The target is a Transposase IS3/IS911 family protein, possibly only one domain of it; transposases of this kind help mobile DNA elements move within bacterial genomes. Its sequence, as modelled: MIKGRKTTQEERTEIVAFCIEHGKDYGLTVETYDVSYQQVYSWVRKYEEKGVRGLTDRRGKAKPEEEMTESDRLRQENKILQAKIKDQEMEIALLKKLRELRGGGH

The binder was a minibinder of 90 residues, three helices in all, and it started from this sequence: SLEEQRRFYVHEFLRLQHEIQKNGYSEEAFDAFLVKQIAIHDAQAAEAEAAAGIKEEDMTEEQREEKLIGFLSYLVTKLAELLAQVKAQN

Predicted complex (target, then binder):
């Protein structure tokens, strides 16, 4: 089992966005960001349960990470929303291409 | 769910496409392969539907989604076979 590395809250949001953009391909995400599978899986679950605020590390620390401002929260939620949109666009583009190839044999 | 299955095969398709092209298979050759496999699949599906007396106009939305998923699954299978061939040649 590969030990995870330290990450910032902003980096965790970026990793979750990447994972979602690629259809929750945890293996690709682990390889791309050099983090552990358990880290990515946990962050995606926390995001799904609590939104971006679930990506703030507050566990057992005397000085947990600062609560993000509402502006920062909205900015980061927007990043993940864009990742979801990009994922949907890739599916639509694939289905469109397959339809064109189905009709383009002339 | 059917949505989850569809998304699974869409992402498997895109992953396999990336790997095949990464191994030097040209975009033109890839599209030609798809045209061939689509034609084979569609001929088989049309024959099966005709034999079963199934009309496309009578399909429910769920049945159309299942048909799409089957089509994607067929293509994913053919791409996996192609990737194995391309890797064996490298």

What follows is a set of predicted changes in binding, not measured ones, and the structures were computed too.

The site on the target had two parts. One was a short helical stretch with a neighboring loop, holding Glu21, His22, Gly23, Asp25, Leu28 and Glu31. The other was a long helix running from Asp87 to Arg102. Acidic residues (Asp87, Glu91) lay toward one end of that helix, leucines (Leu94, Leu95, Leu98, Leu101) ran along it, and basic Lys97 and Arg102 lay toward the other end. The starting binder met the acidic end with Arg6 and Arg7 on its first helix, covered the leucines with side chains from all three helices, and paired Asp31 and Asp42 on its second helix with Lys97 and Arg102.

The first variant carried D42F, on the binder's second helix. Given this replacement, it was expected to bind the target about as well as the starting design, which remained the best design so far. Asp42 had formed a salt bridge with the target's Arg102; Phe42 lay against the same arginine instead. An aromatic ring can rest on arginine's long side chain, which may have made up for the lost charge pair.

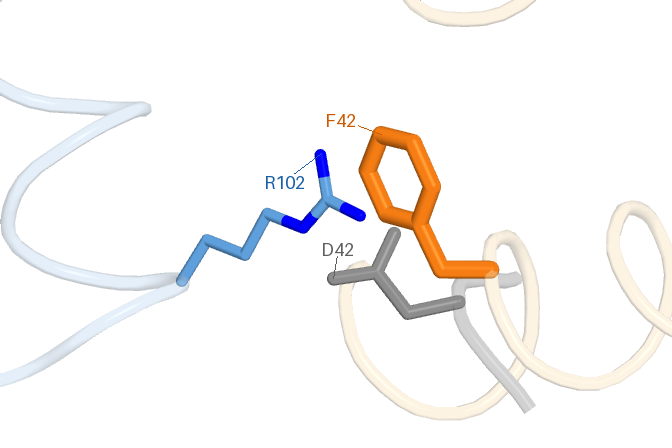
D42F beside the target's Arg102, with the old side chain in gray, the new one in orange and the target in blue. Throughout, dashed lines are the polar contacts of just the one model drawn; the text goes by what most predictions agree on, which may be fewer bonds.

The next variant took F13Y, on the first helix. The binder bearing it was predicted to perform much like the best design so far, which did not change. Phe13 had packed against the target's Leu94 and Leu98, and Tyr13 did the same. The ring was kept, so the added hydroxyl probably mattered little.

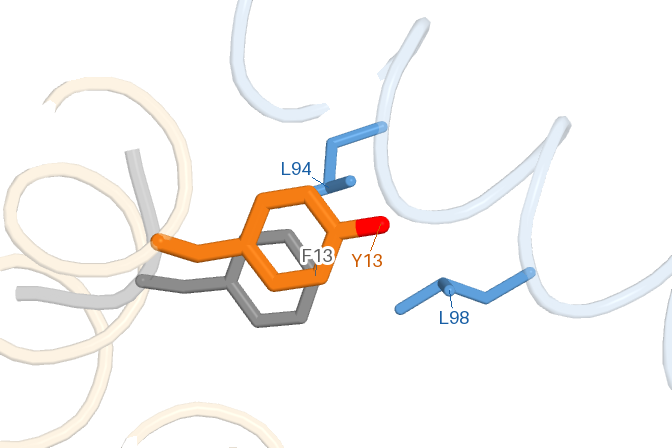
F13Y beside the target's Leu94 and Leu98.

R6K came next, near the start of the first helix. Following this replacement, the complex was predicted to be about equally stable, and the best design so far stood. Arg6 had made a salt bridge with the target's Glu91, and Lys6 kept it. Both side chains are long and positively charged, which likely explains the tie.

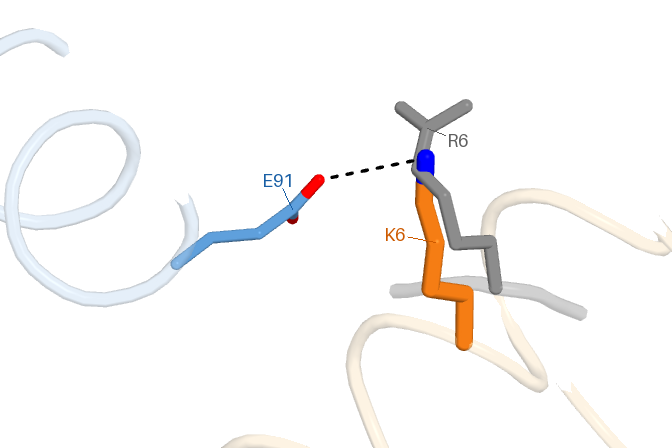
R6K beside the target's Glu91.

Another variant combined R6N on the first helix with D31Y and L34D on the second. Binding with these three was predicted to worsen greatly, and none was kept. Arg6 had paired with Glu91, Asp31 with Lys97, and Leu34 had packed on Leu101. The model settled on no trustworthy placement for the variant, so its new contacts could not be read. Losing two charge pairs and putting an acid among leucines may all have hurt, but the shares cannot be separated.

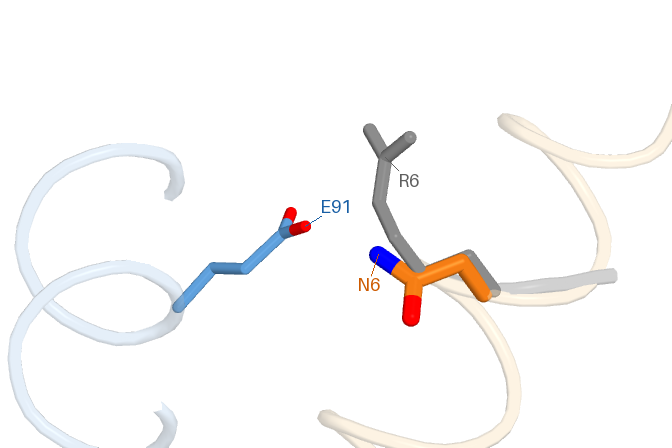
R6N near the target's Glu91, with the variant laid onto the earlier design's pose.

The L14R variant, changed in the middle of the first helix, was built from the same starting design. Toward the target it was predicted to be plainly the stronger binder, so Arg14 was carried forward. Leu14 had packed on Leu94. Arg14 reached the acidic end instead: its side chain formed a salt bridge with Asp87, hydrogen-bonded to the backbone of Glu21 and lay against Met90. A positive charge near an acid is the likely source of the gain.

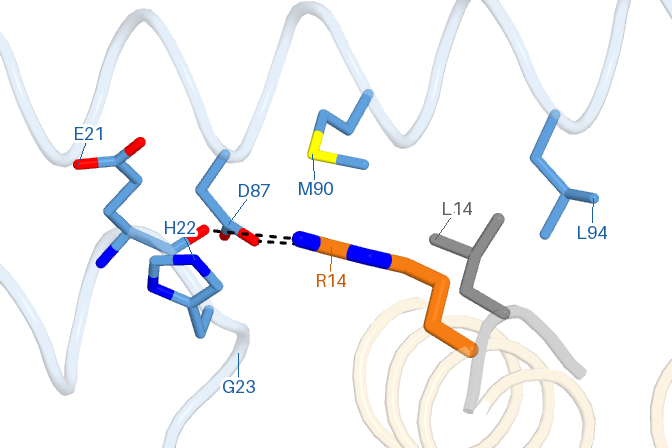
L14R among the target's Glu21, His22, Gly23, Asp87, Met90 and Leu94.

The same position was then given serine, R14S. The variant was expected to fall short of the best design so far, so Arg14 stayed. Ser14 only grazed Met90, and the links to Asp87 and Glu21 were gone. Val10 and His11 of the binder moved onto Met90, without making good the loss. Serine is short and uncharged, and probably could not do arginine's work.

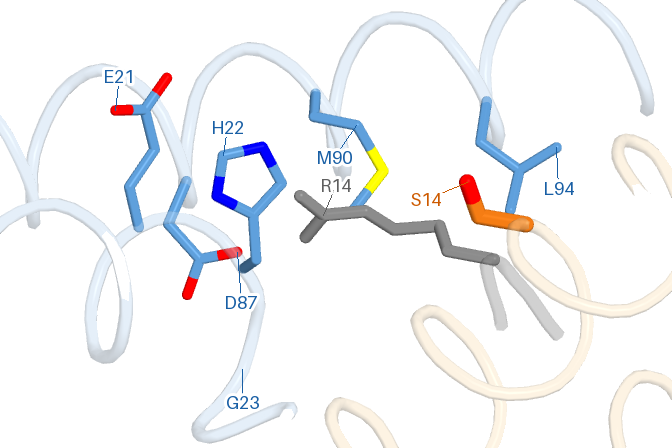
R14S among the target's Glu21, His22, Gly23, Asp87, Met90 and Leu94.

L72A changed the third helix. The binder bearing it was predicted to underperform the best design so far, and Leu72 was retained. Leu72 had packed on the target's Leu95, whereas Ala72 made no lasting contact. The smaller side chain probably left greasy surface uncovered.

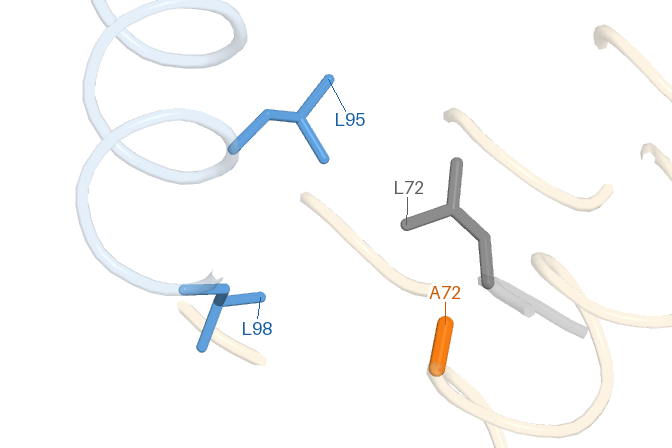
L72A beside the target's Leu95 and Leu98.

One variant joined F13N and R15Y on the first helix with L34N on the second. Following these replacements, the complex was predicted to be far less stable, and the best design so far was unchanged. Asn13 kept Leu94 but lost Leu98, Asn34 hardly met Leu101, and Tyr15 lost Arg15's slight contact with Asp25. Polar asparagines probably suit a leucine surface poorly, though the variant cannot say which replacement cost most.

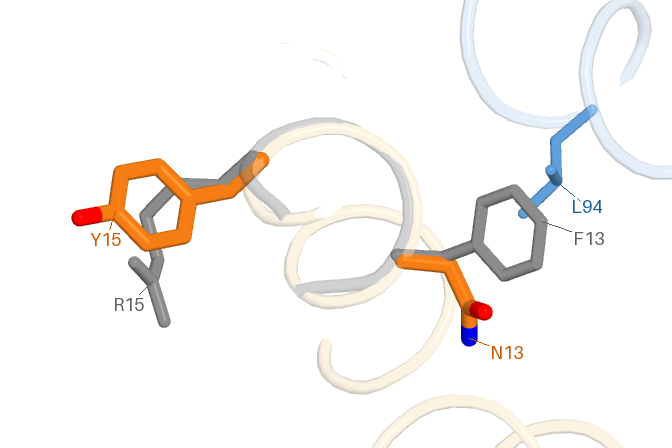
F13N and R15Y near the target's Leu94, with the old binder laid onto the new pose.

Another trio was R6Q and V10T on the first helix with F71L on the third. Binding with these was predicted to improve plainly, and all three were carried forward alongside Arg14. Gln6 traded the salt bridge with Glu91 for a hydrogen bond, Thr10 still packed on Glu91 and Leu94, and Leu71 gave up Phe71's packing on Leu98 and Arg102, only brushing the latter. These contacts do not explain the gain, and none of the three can be credited alone.

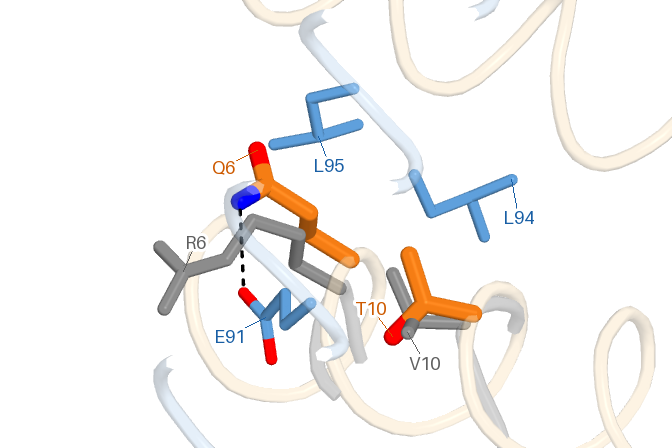
V10T and R6Q beside the target's Glu91, Leu94 and Leu95.

The V35I variant, altered on the second helix, was built from this updated design. Toward the target it was predicted to be neither clearly stronger nor weaker, so Val35 stayed. Both side chains packed on Leu101. They are similar in size and greasiness, which fits the tie.

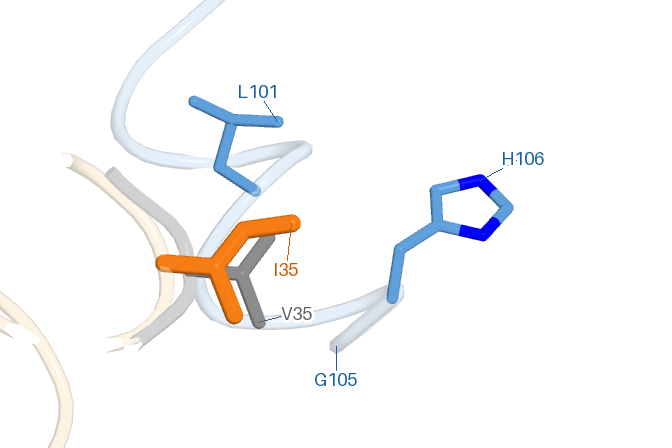
V35I beside the target's Leu101, Gly105 and His106.

R14N tested asparagine on the first helix. The variant was expected to fall far short of the best design so far, and Arg14 was kept. Asn14 only touched Met90 lightly, losing the salt bridge with Asp87 and the bond to Glu21's backbone. Elsewhere, the binder's Lys22 lost its salt bridge with Glu31. Asparagine is polar, but it is short and has no charge to offer Asp87.

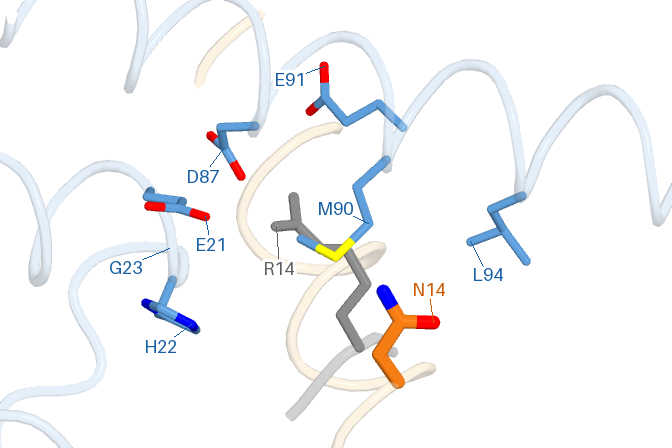
R14N among the target's Glu21, His22, Gly23, Asp87, Met90, Glu91 and Leu94.

R7F put an aromatic ring near the start of the first helix. The binder bearing it was predicted to underperform the best design so far, so Arg7 remained. Arg7 had only a slight contact with Glu91, and Phe7 had an equally slight one with Asp87. Losing a positive charge beside these acids may account for the drop.

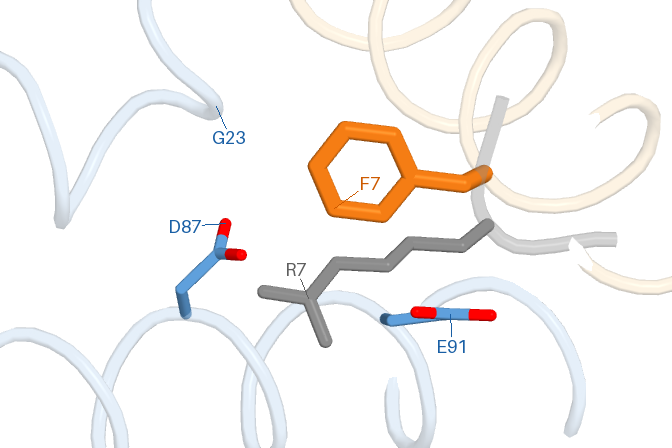
R7F near the target's Gly23, Asp87 and Glu91.

D31E lengthened an acid on the second helix. Following it, the complex was predicted to be about equally stable, and Asp31 was retained. Glu31 of the binder kept the salt bridge with the target's Lys97 and also lay against it. The same negative charge was present either way, which probably explains the result.

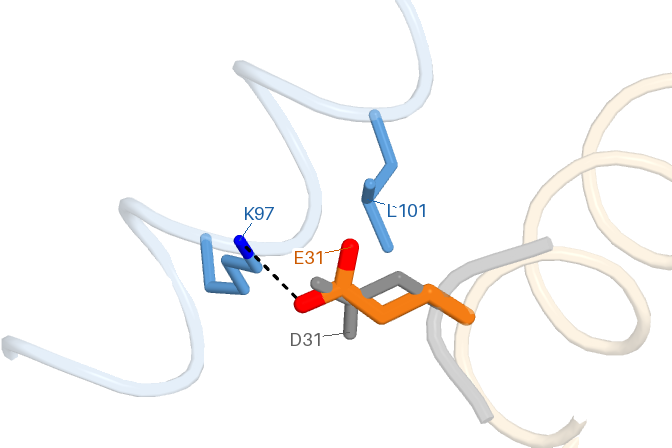
D31E beside the target's Lys97 and Leu101.

R14W was then combined with D42E on the second helix and L71F on the third. Binding with all three was predicted to worsen greatly, and none was kept. Trp14 packed on Met90, Ala93, Leu94 and Lys97 and bonded to Met90's backbone; Glu42 kept the salt bridge with Arg102; Phe71 regained Leu98 and Arg102. Yet the salt bridge to Asp87 was gone, as was that of Lys22 with Glu31. Broad packing evidently did not compensate for what was lost, though the blame cannot be divided.

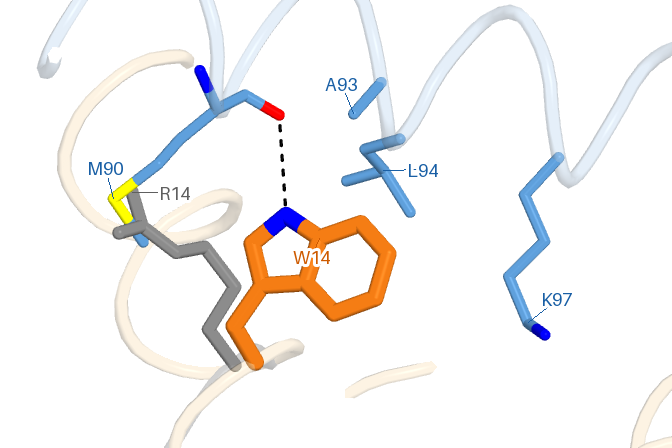
R14W beside the target's Met90, Ala93, Leu94 and Lys97, with the old binder laid onto the new pose.

The variant with R14F and Q17M on the first helix and I38W on the second was also built from the best design so far. Toward the target it was predicted to be much the weaker binder, and nothing was carried forward. Phe14 packed on Met90, Ala93 and Leu94 but could not pair with Asp87. Met17 touched Lys97 as lightly as Gln17 had, and Trp38 added Leu98 to Ile38's contact with Arg102. The missing charge at position 14 is a plausible cause, not an isolated one.

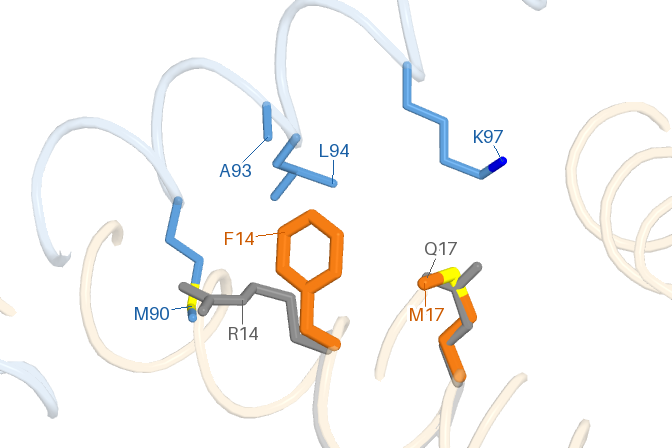
R14F and Q17M near the target's Met90, Ala93, Leu94 and Lys97, with the old binder laid onto the new pose.

H18Y on the first helix was tried with D31I on the second and L71F on the third. Given these, the variant was expected to fall far short of the best design so far, which stood. His18 had packed on Leu28 and Asp31 had paired with Lys97. No reliable placement emerged for the variant, so its contacts say little. Isoleucine cannot pair with Lys97, which may be part of the trouble.

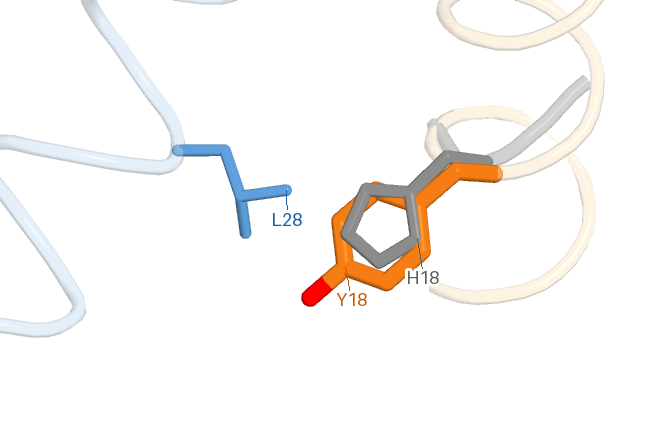
H18Y near the target's Leu28, with the variant laid onto the earlier design's pose.

R14I was joined by V35A on the second helix and E66R on the third. The binder bearing them was predicted to underperform the best design so far by a wide margin, and all three were dropped. Ile14 packed on Met90 alone, Ala35 hardly met Leu101, and residue 66 had no steady contact before or after. Lost charge at 14 and lost bulk at 35 both fit, but cannot be weighed separately.

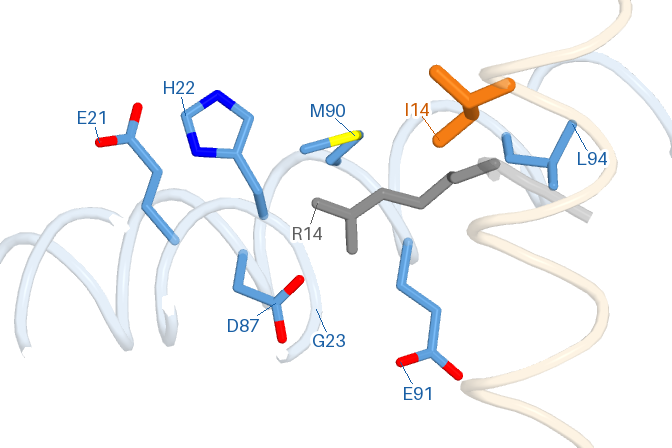
R14I among the target's Glu21, His22, Gly23, Asp87, Met90, Glu91 and Leu94.

The best design overall therefore carried L14R, R6Q, V10T and F71L, and was predicted to bind better than the starting design: SLEEQQRFYTHEFRRLQHEIQKNGYSEEAFDAFLVKQIAIHDAQAAEAEAAAGIKEEDMTEEQREEKLIGLLSYLVTKLAELLAQVKAQN

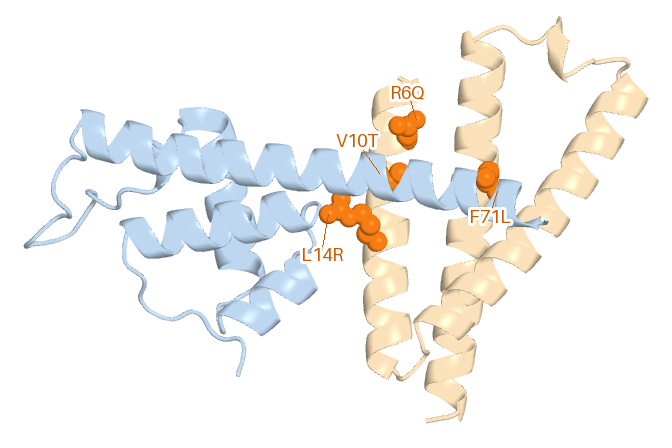
The whole final complex, with the target in pale blue, the binder in pale orange and the side chains that differ from the start as orange spheres.

What does this target want from a binder? The predictions favor, above all, arginine at position 14, facing Asp87 and the backbone of Glu21. Serine and asparagine there were each predicted to be worse on their own, and tryptophan, phenylalanine and isoleucine appeared only in combinations that did far worse, even where they packed widely. Arginine at position 7 also seems worth keeping near the acids. Position 6 is more tolerant: lysine matched arginine, and glutamine belonged to a trio that improved.

Along the leucines, the predictions favor greasy side chains of adequate size. Leucine at 72 clearly beat alanine, an aromatic ring at 13 served well with or without a hydroxyl, and valine and isoleucine were interchangeable at 35. Polar or acidic residues at 34, and asparagine at 13, are best avoided, though they were tested only in company. At the basic end, an acid at position 31 suits Lys97, and aspartate and glutamate did equally well. Position 42 accepted phenylalanine in place of its acid, so the salt bridge with Arg102 looks replaceable. Leucine at 71 came with an improvement, but its own share remains unknown. More contact alone is not a safe guide: what matters is matching charge to charge and grease to grease.